Redesigning a minibinder for the sulfurtransferase TusE

The target is the sulfurtransferase TusE from an unclassified member of the Bacteroidota, possibly one domain of a longer protein. Its site is a largely helical surface where basic side chains lie alongside hydrophobic ones.

Target sequence: MPTIKIENRVFEVDDEGFLIRPEIWDKEVARLFAKYDGIEEMNDKHWAVINTIRRNFEEKGNAPKIRDLCKATGLRLREIYELFPLGPARGACRVAGLPKTDGCI

Starting 68-residue binder: NRKKIRALRKFFKIVYRKIYKKNKKKAKDLKDYYEDVIEEMEESEDEEEIEEIFEELIDLMIFMLKNQ

Predicted structure:
Amino acid sequence: MPTIKIENRVFEVDDEGFLIRPEIWDKEVARLFAKYDGIEEMNDKHWAVINTIRRNFEEKGNAPKIRDLCKATGLRLREIYELFPLGPARGACRVAGLPKTDGCI
Amino acid sequence: NRKKIRALRKFFKIVYRKIYKKNKKKAKDLKDYYEDVIEEMEESEDEEEIEEIFEELIDLMIFMLKNQ
């Protein structure tokens, strides 16, 4: 099973780095995954994006559509790419601890 | 609205090719987003919403060209 090591923790991930067990996610896991992507510190905008994605996943079982994410956070899509250089899907959703699913929006 | 969509398709083709040369995964992410946006524009009857979507996608594509 693929794993990644961040600081002193080891995480089970798929072949694209998505967390396999979303139930282990918490804010510290998010911080570690963000650091792995080169985001040294997450600010309030990072957390707004992450919290919106997590809420949608917990309520509906999938990631929000990118436009819905922008509307909910008040951020332009460009700003999301500035916050998460790997993009909303491979960056923000992965940091938010979502598993990779078909139709990750 | 057909004119805006045609302009987006032409611009997207240029942007996609340039990004694909450097990062195939990022280009595919942009393509997936672009296709969703085009579908939303084709389905929407709200001209203000269509204008917002158009401007946002143009701005993103320009940003990605400058910062790849």

All structures and binding outcomes here are computer predictions rather than measurements. The binder meets the site with its second and third helices. Each trial modifies the best design so far, called the template, and is compared with it.

Trial 1 puts lysine in place of Glu56, and predicted affinity falls. This third-helix glutamate forms a salt bridge with the target's Arg67, which lysine would probably repel. The variant has no reliably modelled placement on the target.

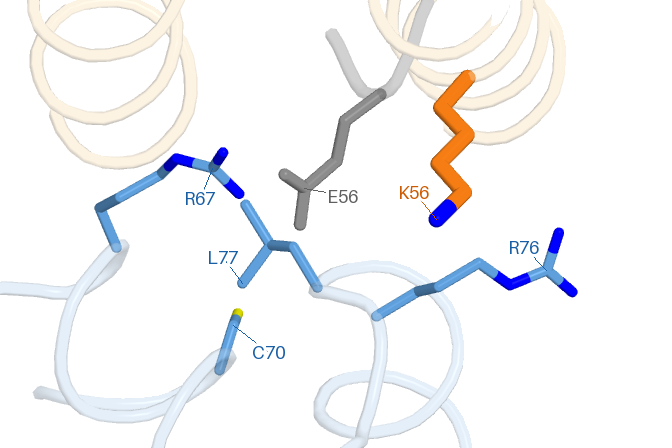
Lysine in place of binder Glu56 near Arg67 and Arg76, with the old side chain gray, the new one orange and target residues blue. In every panel, a dashed line is a polar contact in that particular model; only those that persist from model to model count as bonds in the text.

Trial 2 combines asparagine in place of Asp29, in the second helix, with histidine in place of Asp59, in the third. The pair is predicted to be damaging. Asp29 pairs with the target's Arg90, and Asp59 with its Arg76 and Arg78. Both negative charges go and the binding position becomes uncertain, but either substitution could be responsible.

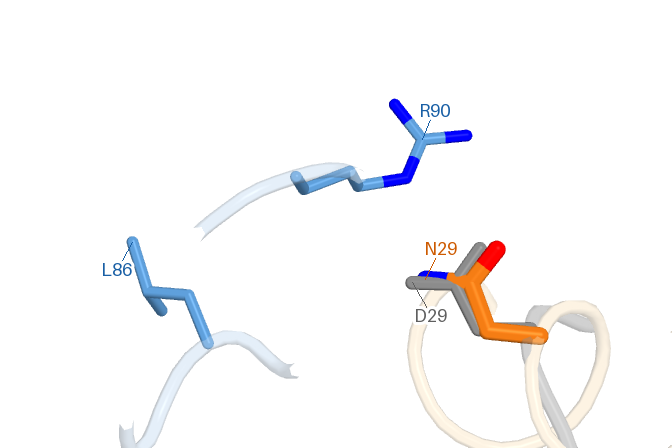
Asparagine in place of Asp29 near the target's Leu86 and Arg90, overlaid on the template's pose.

With leucine in place of Glu56 and methionine in place of Asp59, trial 3 is expected to be a weaker binder. Hydrophobic side chains cannot reproduce the salt bridges to the target's Arg67, Arg76 and Arg78, and no dependable arrangement emerges.

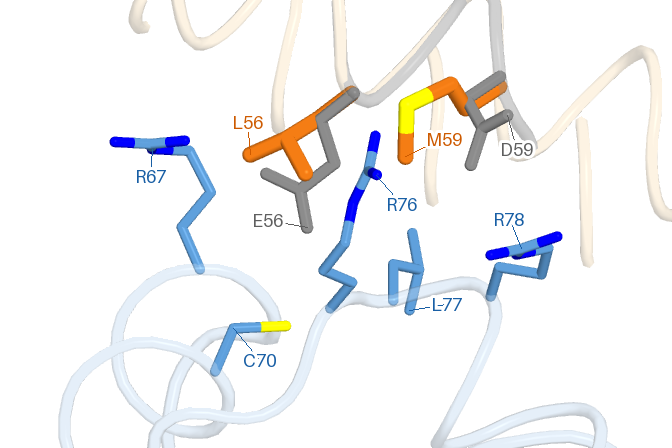
Leucine and methionine in place of Glu56 and Asp59 near the target's Arg67, Arg76 and Arg78, overlaid on the template's pose.

Trial 4 has glutamine in place of Ile53 and isoleucine in place of Phe63, both in the third helix. Predicted affinity holds about level. Gln53 still lies against the target's Arg67, while position 63 trades Arg78 and Glu82 for Tyr81. As the binder shifts, its Leu60 reaches the target's Ile105 and its Tyr33 leaves Leu77, so gains may offset losses. The template stays.

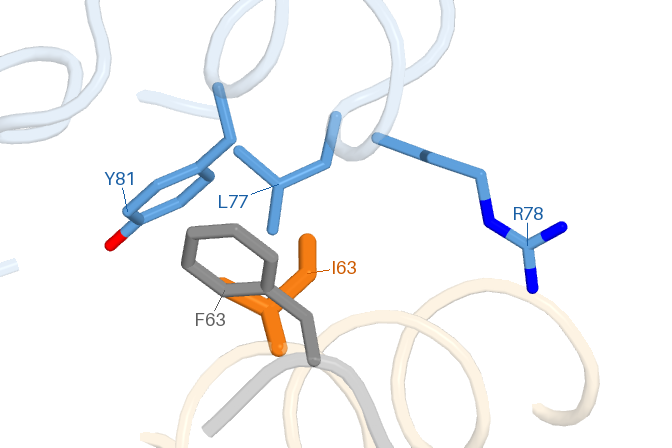
Isoleucine in place of Phe63 near the target's Leu77, Arg78 and Tyr81, with the template overlaid on the new pose.

Trial 5 tests methionine in place of Asp59 alone, and the modelled interaction gets weaker. The binder again cannot be placed with confidence, suggesting that the charge facing the target's Arg76 and Arg78 helps anchor it.

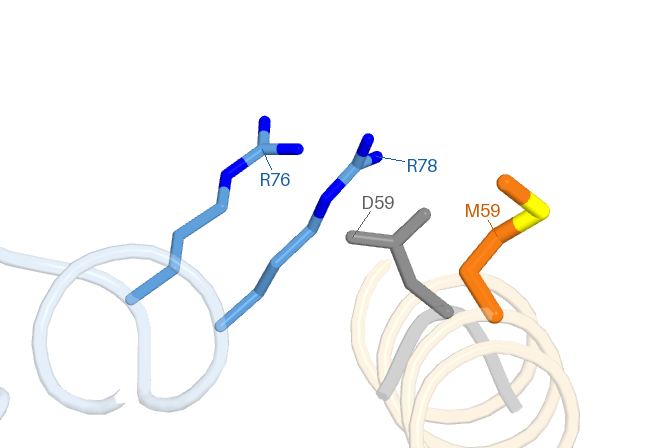
Methionine in place of Asp59 beside the target's Arg76 and Arg78.

Arginine in place of Glu56, in trial 6, is predicted to impair binding. As with lysine, a positive charge replaces the partner of the target's Arg67 and the pose becomes unreliable, which again points to repulsion.

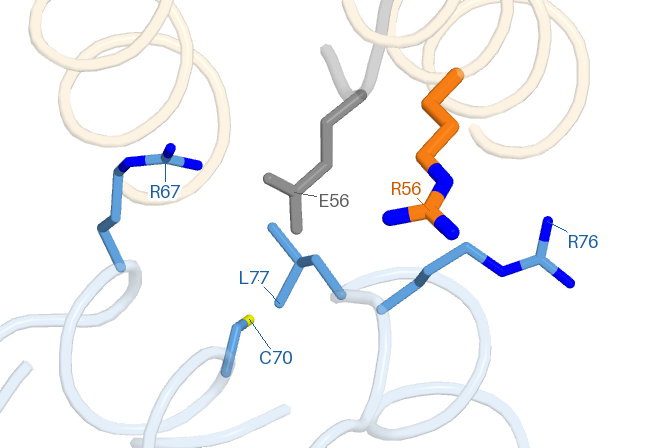
Arginine in place of Glu56 near the target's Arg67 and Arg76.

In trial 7, tyrosine in place of Phe63 accompanies asparagine in place of Met64, and predicted affinity falls. Phe63 rests against the target's Arg78 and Glu82, and Met64 grazes Tyr81. Added polarity may suit this patch poorly, but there is no trustworthy pose to inspect and the two effects cannot be separated.

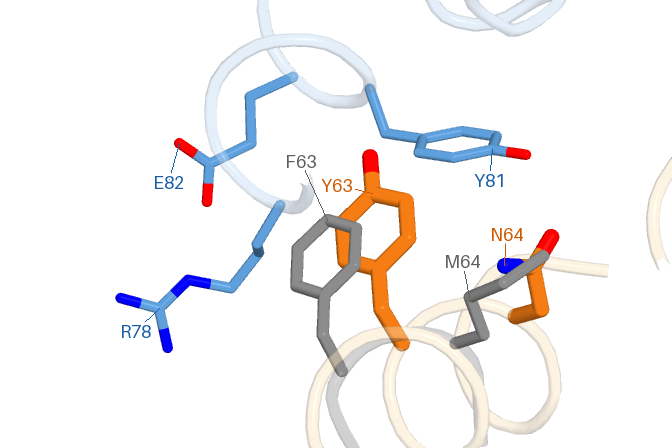
Tyrosine and asparagine in place of Phe63 and Met64 near the target's Arg78, Tyr81 and Glu82.

Trial 8, valine in place of Ile53, is predicted to be tolerated, with no clear gain. Valine is one carbon smaller but keeps the contact with the target's Arg67.

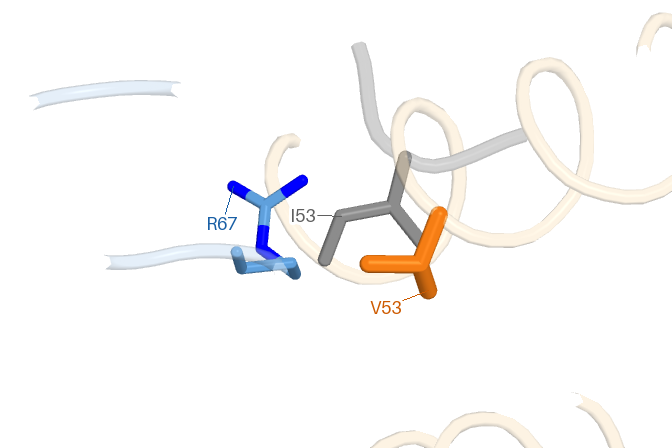
Valine in place of Ile53 beside the target's Arg67.

Trial 9 uses alanine in place of Ile53 and valine in place of Ile58, leaving the modelled interaction essentially unchanged. Alanine only brushes the target's Arg67, and neither side chain at 58 makes lasting contact with the target. Bulk at 53 therefore seems to contribute little.

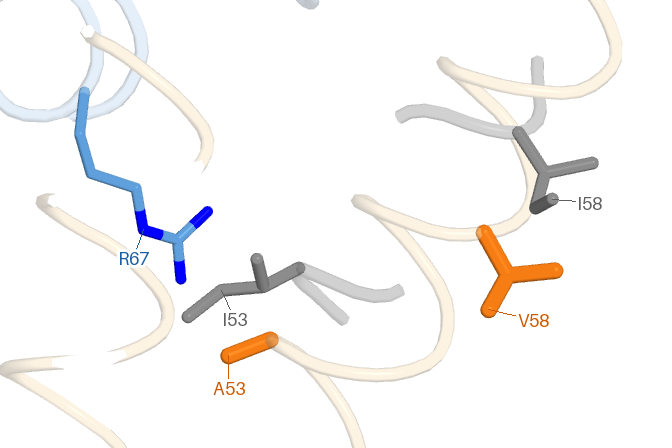
Alanine and valine in place of Ile53 and Ile58, shown with the target's Arg67.

Trial 10 pairs lysine in place of Glu40, in the second helix, with glutamate in place of Ile53. Predicted affinity stays about the same. Position 40 loses its salt bridge to the target's Arg67, but Glu53 forms one, perhaps compensating. The binder also shifts, and its Glu56 switches from Arg67 to Arg76. The starting design remains the template.

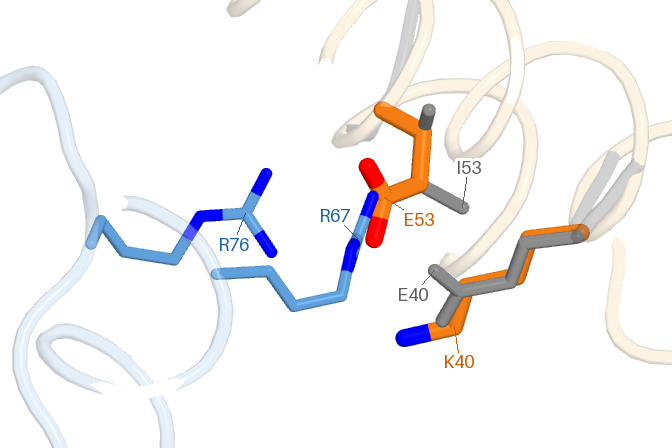
Lysine and glutamate in place of Glu40 and Ile53 near the target's Arg67 and Arg76, with the template overlaid on the new pose.

Glutamine in place of Asp59 and alanine in place of Phe63 make up trial 11, which is predicted to be damaging. The variant lacks both the charge facing the target's Arg76 and Arg78 and the ring against Arg78 and Glu82. Either loss could explain why it finds no well-defined position.

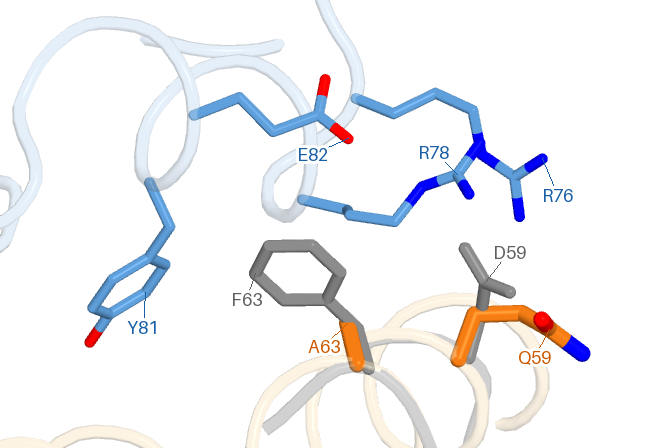
Glutamine and alanine in place of Asp59 and Phe63 near the target's Arg76, Arg78, Tyr81 and Glu82, overlaid on the template's pose.

Trial 12 puts glutamine in place of Lys25, in the second helix, and predicted affinity rises sharply. The lysine holds a positive charge close to the target's Arg90, whereas neutral glutamine settles against Ala89 and Arg90. Relief of repulsion is the likely reason. Elsewhere, the binder's Val37 gains contact with Arg67 and its Leu60 with Arg78, while Ile53 and Glu56 let go of Arg67. This variant becomes the template.

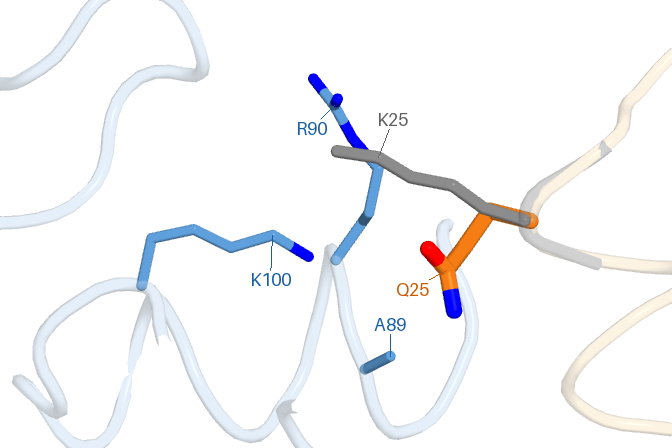
Glutamine in place of Lys25 near the target's Ala89 and Arg90, with the earlier binder overlaid on the new pose.

Trial 13, with leucine in place of Asp32 and tryptophan in place of Phe63, is expected to be a much stronger binder. Like the aspartate, Leu32 in the second helix lightly touches the target's Cys104 and Ile105, and it also skims Ile66, hydrophobic neighbours that should suit it better. Trp63 offers a broader ring to Arg78 and Tyr81, the residues Phe63 meets in the template. The binder's Asp59 loses its bridge to Arg78. Neither substitution can be credited alone, and both are carried forward.

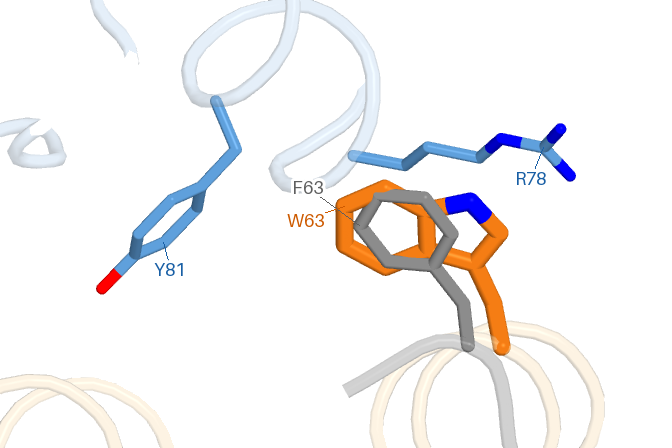
Tryptophan in place of Phe63 beside the target's Arg78 and Tyr81.

With glutamine in place of Asp36 in trial 14, the modelled interaction gets much weaker. This second-helix aspartate lies against the target's Arg67, while glutamine makes only slight contact with Lys65. The binder shifts, and despite new contacts elsewhere its Lys26 leaves Tyr81 and its Asp29 loses both Ile66 and a hydrogen bond to Tyr81. A short acidic side chain at 36 may help keep the helix seated.

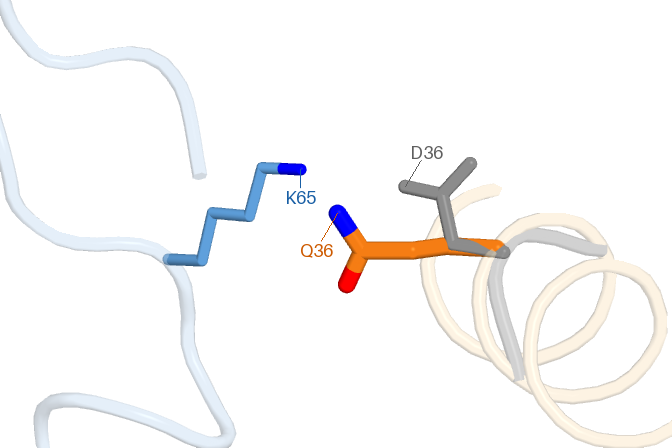
Glutamine in place of Asp36 near the target's Lys65, with the template overlaid on the new pose.

Trial 15 brings glutamate in place of Asp29 and tyrosine in place of Glu40, and predicted affinity falls steeply. Glu29 keeps the hydrogen bond to the target's Tyr81 and adds one to the Ala89 backbone, but packs less against Tyr81. Tyr40 still touches Arg67 but cannot form salt bridges with it or Lys71. That loss is a plausible cause, since no new acid compensates as Glu53 may in trial 10, though neither substitution is tested alone.

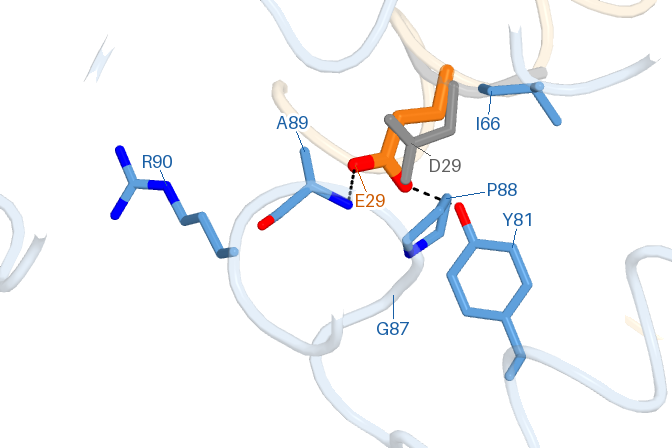
Glutamate in place of Asp29 near the target's Ile66, Tyr81, Pro88 and Ala89.

In trial 16, aspartate in place of Asn23 together with alanine in place of Leu60 is predicted to improve binding. Loop residue 23, previously without a steady partner, forms a salt bridge with the target's Arg90. Ala60 keeps contact with Leu77 and gives up Arg78. The binder's Glu56 regains its bridge to Arg67, and Asp59 pairs with Arg76 and Arg78. The smaller alanine may make room for this, although its effect is not isolated. Both substitutions are kept.

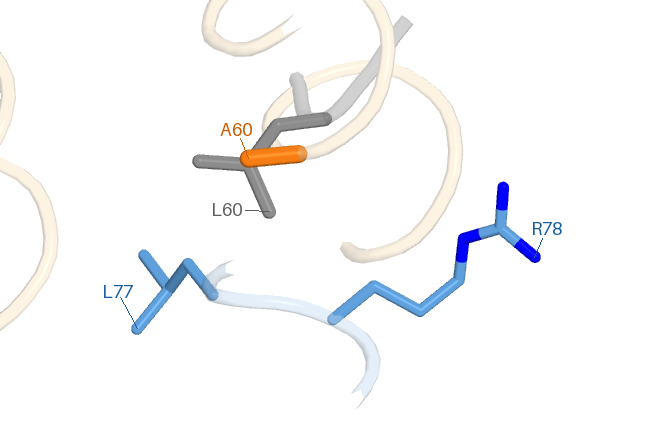
Alanine in place of Leu60 beside the target's Leu77 and Arg78.

This is the best design overall. It carries Asp23, Gln25, Leu32, Ala60 and Trp63, has a confidently modelled interface, and is predicted to bind far more strongly than the start.

Final sequence: NRKKIRALRKFFKIVYRKIYKKDKQKAKDLKLYYEDVIEEMEESEDEEEIEEIFEELIDAMIWMLKNQ

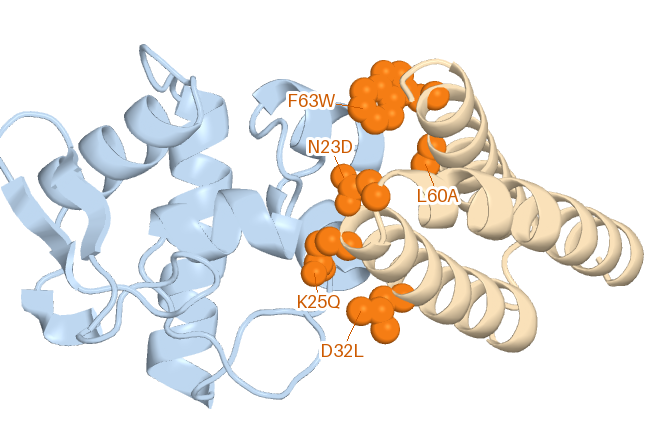
The final complex, with the target pale blue, the binder pale orange and side chains that differ from the start as orange spheres.

For this target, the predictions favor acidic side chains facing its positive charges: binder Asp36, Glu40 and Glu56 at Arg67, with Glu40 also reaching Lys71, Glu55 at Arg76, and Asp59 at Arg76 and Arg78. Near Arg90 they favor neutral Gln25, the clearest single gain, with Asp23 alongside.

The favored design covers the target's Ile66, Leu77, Tyr81 and Ile105 with binder Leu32, Tyr33, a small Ala60, a large aromatic Trp63 and Met64, while Asp29 hydrogen-bonds to Tyr81. Several of these choices rest on paired trials or modelled contacts alone, and position 53 appears permissive. The predictions argue against positive charge at 25 or 56, and against giving up the aspartates at 36 and 59.